# Side-chain preferences at an antibody interface with acetone carboxylase

The antibody Fv covered a surface of an Actinomycetes acetone carboxylase that ran from an arginine-bearing loop near the N-terminus, across an aromatic patch formed by strands and a helix, to a largely basic rim. The target sequence may represent only one domain of the enzyme.

Target: MSELQCSRAGCRSAASKQVVWRNPRIHSADREKIWLACDEHVEFLHDYLSDRDFPVTVRDGVPS

Starting design: VH: EVQLVESGGGLVQPGGSLRLSCAASGFTFLEYGYHWVRQAPGKGLEWVASIYPELGDTYYADSVKGRFTISADTSKNTAYLQMNSLRAEDTAVYYCARSDGPESFPHLPLKYWGQGTLVTVSS VL: DIQMTQSPSSLSASVGDRVTITCRASQSIGYSLAWYQQKPGKAPKLLIYSADELQSGVPSRFSGSRSGTDFTLTISSLQPEDFATYYCQQEMNFPLTFGQGTKVEIK

All structures and binding effects described here were computed, and none was measured. Binder residues carry the prefix H: or L: for the heavy or light chain, and target residues have no prefix. Numbering is sequential along each chain and follows no antibody scheme.

In the starting model, CDR-H2 placed H:L55 against W21 and F54, flanked by salt bridges from H:E54 to K33 and from H:D57 to R52. CDR-H3 reached S7, W35 and Y48, while the light chain met A9, G10 and R12. Each mutant was built on, and compared with, the best design so far, termed the reference.

## The N-terminal loop and neighbouring aromatic patch

H:L108R/L:M92Y scored far above the starting design and became the reference. In CDR-L3, methionine had only rested against A9, whereas tyrosine also lay along R8 and hydrogen-bonded to it through backbone and side chain. H:108, in CDR-H3, made no steady contact as either residue. The tyrosine was thus the likelier contributor, although the swaps were not separated.

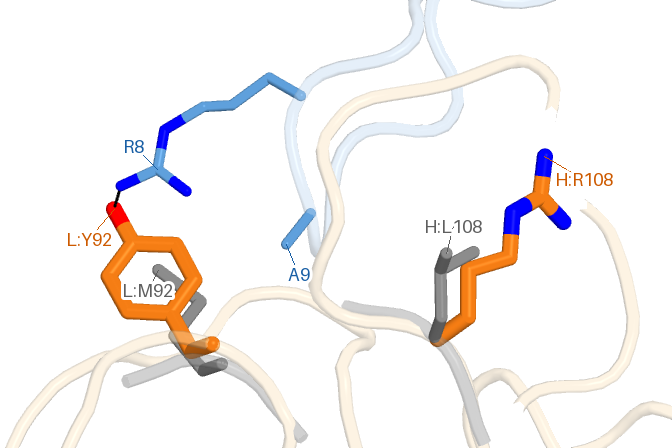
The H:L108R/L:M92Y mutant is shown near R8 and A9, with old side chains in gray, new ones in orange and target residues in blue. These views use one predicted model apiece and draw its polar contacts as dashes; the description keeps to bonds found in a majority of the models.

H:S104P/L:Y92D was predicted to be very harmful. The CDR-H3 proline touched Y48 where serine had touched S7, and aspartate scarcely reached R8 or A9. A charge complementary to arginine apparently could not replace the reach of the tyrosine ring, though proline may also have distorted its loop.

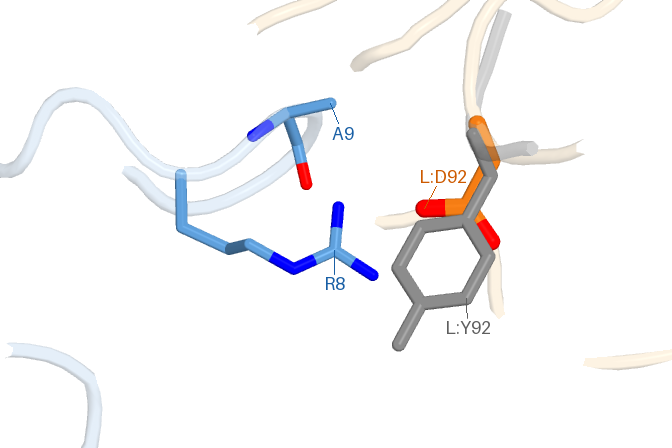
The L:Y92D swap is shown beside R8 and A9.

Predicted affinity was lower for H:Y59I/H:F105W. Isoleucine removed a CDR-H2 hydrogen bond to Y48. In CDR-H3, tryptophan still occupied the patch of W35, F44, L45 and Y48 and extended to R8 and A9, but the main-chain hydrogen bond with S7 disappeared, perhaps because the larger ring displaced the backbone.

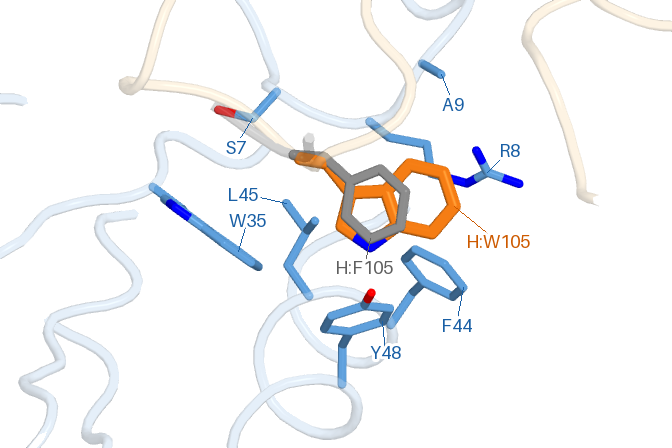
H:F105W is shown among S7, R8, A9, W35, F44, L45 and Y48.

H:L55D/L:D52A scored far below the reference, and the mutant could not be placed reliably on the target. Leucine had lain against W21 and W35, and the CDR-L2 aspartate had paired with R12. Either a charge among aromatic rings or the loss of that salt bridge could have been responsible.

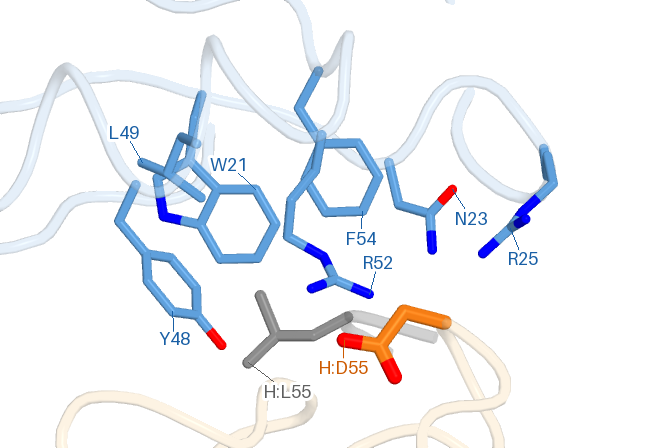
H:L55D is shown with target residues including W21, Y48 and F54.

H:S104F/L:S32A was predicted to be helpful and was carried forward. Phenylalanine lay against R8 and A9 instead of S7, while L:32 in CDR-L1 kept its contact with A9. Elsewhere, H:E31 paired with K33 and H:L55 reached Y48. More nonpolar surface against the target loop was a plausible benefit of either swap.

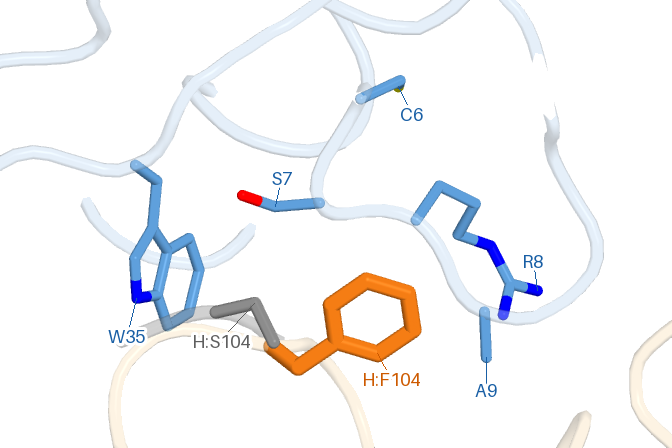
H:S104F is shown with C6, S7, R8, A9 and W35.

## The strands and basic rim

The H:E54W/H:Y59E mutant scored below the new reference. Tryptophan retained the backbone hydrogen bond to N23 but gave up the K33 salt bridge, the hydrogen bond to H27 and contact with W21. H:E59 formed a salt bridge with R52 in place of tyrosine's hydrogen bonds to Y48 and R52. The new pairing seemingly did not repay these losses.

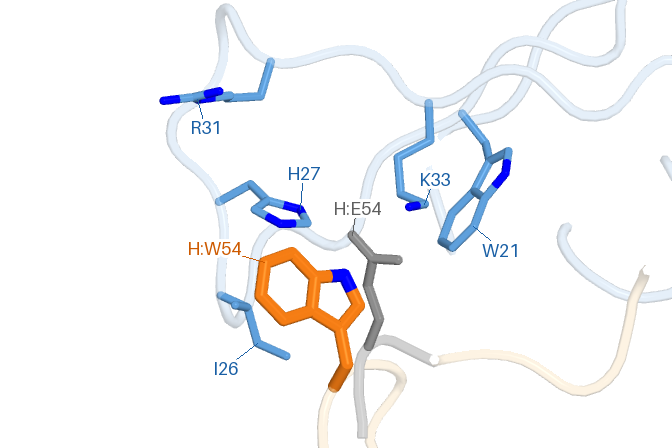
H:E54W is shown with W21, I26, H27, R31 and K33.

H:L55F/L:N93F lowered predicted affinity. H:F55 added R52 and F54 to leucine's partners, but neighbouring H:E54 lost hold of H27. In CDR-L3, L:F93 only grazed R8, to which asparagine had hydrogen-bonded. Broader packing therefore appeared to come at the expense of polar contacts.

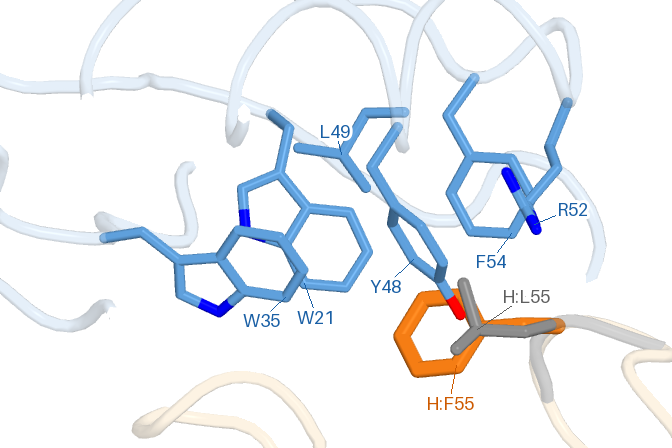
H:L55F is shown near W21, W35, Y48, R52 and F54, with the old binder laid onto the new pose.

## Between the N-terminal loop and the helix

Predicted affinity was much lower for H:F104P/L:Y92G. Proline again met Y48, leaving R8 and A9, and glycine kept the backbone hydrogen bond to R8 without covering its side chain. Both swaps thus withdrew an aromatic ring from the same target loop.

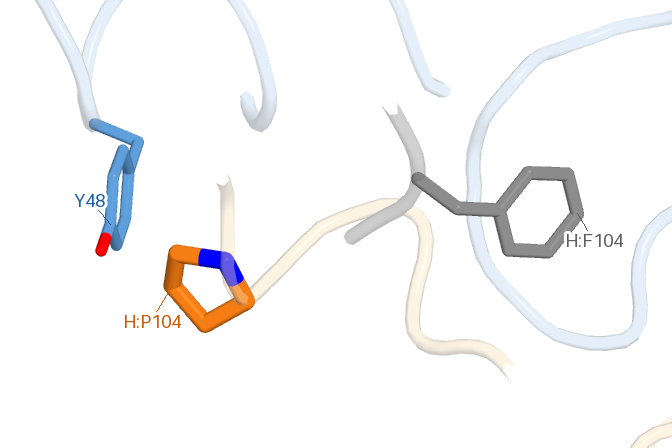
H:F104P is shown beside Y48, with the old binder laid onto the new pose.

H:P106Q/L:A32Q was predicted to be strongly harmful. H:106 in CDR-H3 remained marginal to the interface, and L:Q32 touched G10 as well as A9. However, the main-chain hydrogen bonds from H:F105 to S7 and from L:Y31 to G10 vanished. Crowding by glutamine, or a looser CDR-H3, may have prevented a close approach.

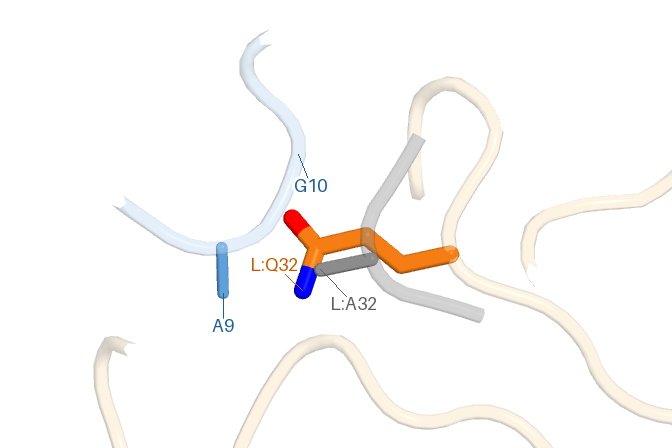
L:A32Q is shown next to A9 and G10.

H:D57A/H:G101S scored above the reference and replaced it. Alanine surrendered the salt bridge with R52 and the hydrogen bond to Y48, while H:101 in CDR-H3 had no stable contact before or after. The contacts did not explain the gain.

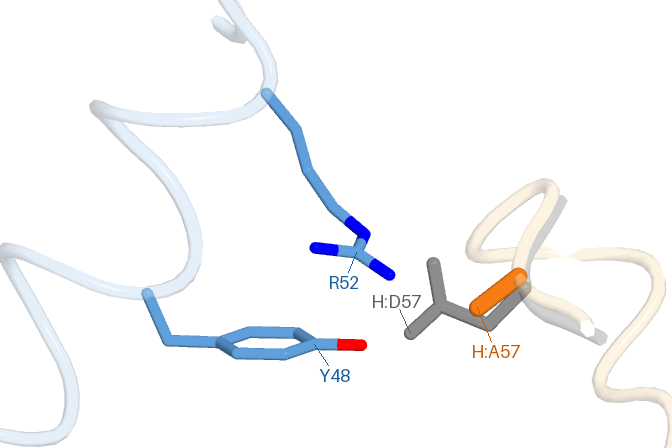
H:D57A is shown with Y48 and R52.

## The aromatic patch and its edges

H:E54Y/H:F104I scored far below this reference. Tyrosine touched W21, I26, H27 and K33 but, like tryptophan earlier, lacked glutamate's salt bridge to K33 and hydrogen bond to H27. Isoleucine met Y48, whereas H:F104 had rested on S7 in this reference. The result was consistent with a preference for an acid at the basic rim.

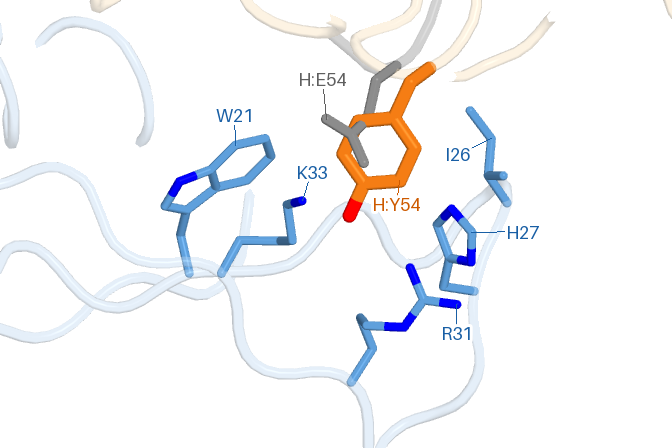
H:E54Y is shown among W21, I26, H27, R31 and K33.

H:F105Y/L:Y31N was predicted to be harmful. H:Y105 stayed on the aromatic patch but lost the main-chain bond with S7, possibly to accommodate its hydroxyl. In CDR-L1, asparagine preserved the contacts with G10 and R12 and added a hydrogen bond to G10, yet the salt bridge between L:E53 and R12 was lost.

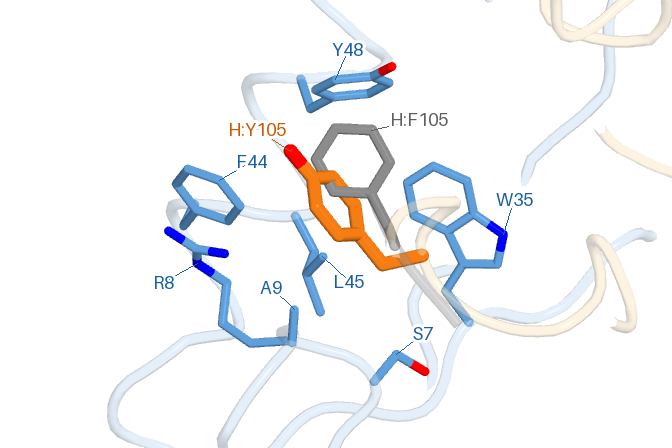
H:F105Y is shown with target residues including S7, W35, F44, L45 and Y48.

H:F104L/L:Y31N gave much lower predicted affinity. The light chain behaved as in the preceding mutant, while leucine left S7 and only brushed W35, and H:L55 parted from Y48. Because both mutants shared L:Y31N, the comparison suggested that H:F104L cost more than H:F105Y.

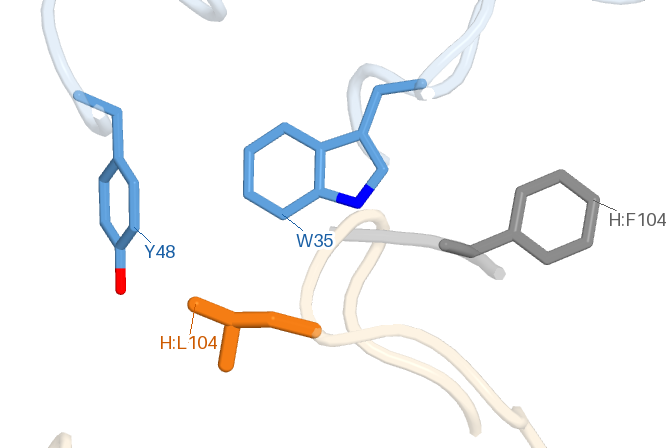
H:F104L is shown near W35 and Y48, with the old binder laid onto the new pose.

The H:F105M/L:Y92G mutant scored below the reference. Methionine retained W35 but lost F44, Y48 and the bond with S7, and glycine held R8 through its backbone alone. A flexible chain probably covered the patch less well than a flat ring, although L:Y92G could have shared the cost.

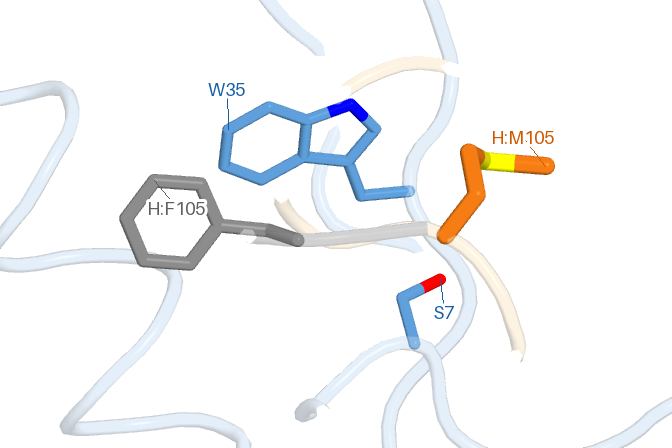
H:F105M is shown near S7 and W35, with the old binder laid onto the new pose.

H:L55G/L:Y92G was predicted to be very harmful and yielded no dependable binding geometry. The swaps removed the side chains that had covered W21, W35 and Y48 in one region and R8 in another, presumably loosening both at once.

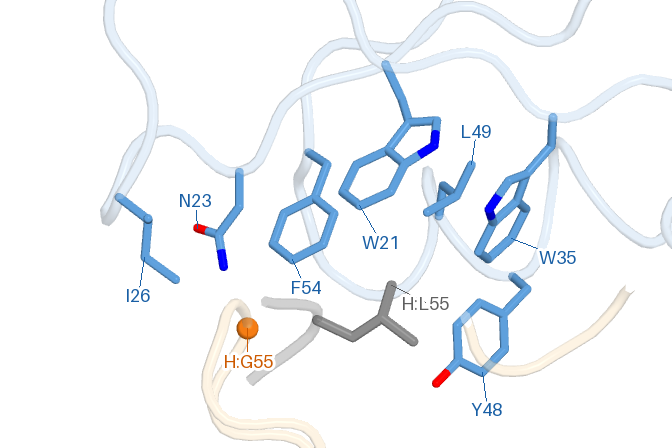
H:L55G is shown near W21, W35, Y48 and F54, with the mutant laid onto the earlier design's pose.

H:P106I/L:I29V was predicted to be harmless but offered no clear gain, so the reference stood. Isoleucine settled against A9, valine in CDR-L1 remained at the fringe of G10, and L:Y92 gained contact with A9 while losing its side-chain hydrogen bond to R8. Proline therefore seemed dispensable at H:106, which pointed to the glutamines themselves as the problem in H:P106Q/L:A32Q.

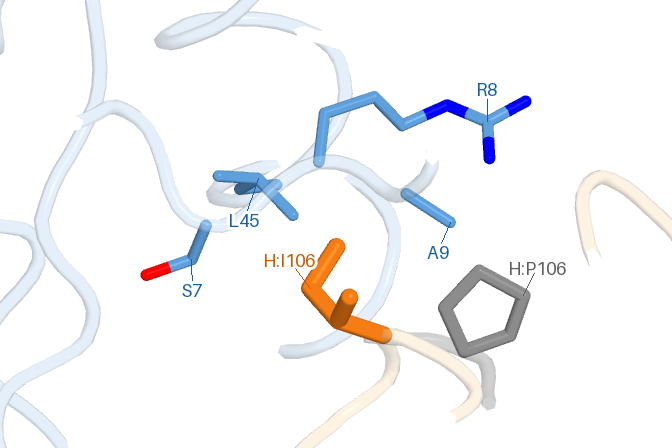
H:P106I is shown with S7, R8, A9 and L45.

## The interface as a whole

The best design combined H:D57A/H:G101S/H:S104F/H:L108R with L:S32A/L:M92Y. It scored far above the start, and its interface was modelled with moderate confidence.

Final design: VH: EVQLVESGGGLVQPGGSLRLSCAASGFTFLEYGYHWVRQAPGKGLEWVASIYPELGATYYADSVKGRFTISADTSKNTAYLQMNSLRAEDTAVYYCARSDSPEFFPHRPLKYWGQGTLVTVSS VL: DIQMTQSPSSLSASVGDRVTITCRASQSIGYALAWYQQKPGKAPKLLIYSADELQSGVPSRFSGSRSGTDFTLTISSLQPEDFATYYCQQEYNFPLTFGQGTKVEIK

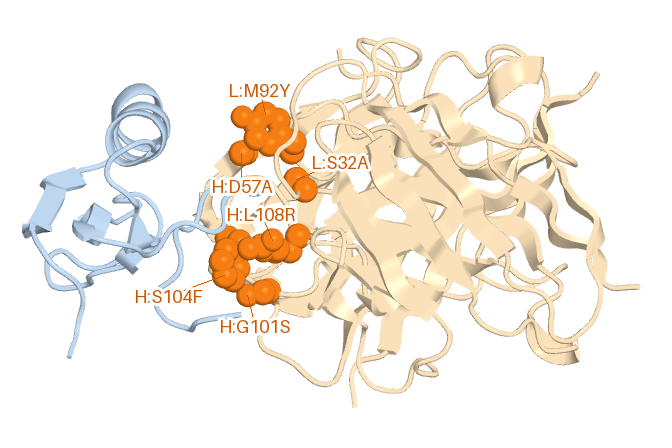
The final complex is shown with the target in pale blue, the binder in pale orange and side chains that differ from the start as orange spheres.

Since swaps were always paired, preferences at single positions remained inferences. Along the N-terminal loop, the predictions favoured aromatic rings at L:92 and H:104, a small residue at L:32, and retention of L:Y31, L:N93 and the acids facing R12. On the aromatic patch, they favoured leucine at H:55 and phenylalanine at H:105, the only residue tried there that kept the main-chain bond with S7. Around the patch, they favoured glutamate at H:54 for H27 and K33, and tyrosine at H:59 for Y48 and R52, whereas the H:D57 salt bridge was expendable.

The choices to avoid, by the same predictions, were proline or aliphatic residues at H:104, aromatics at H:54, aspartate or glycine at H:55 or L:92, larger rings at H:105, phenylalanine at H:55, and glutamines pressed against the N-terminal loop.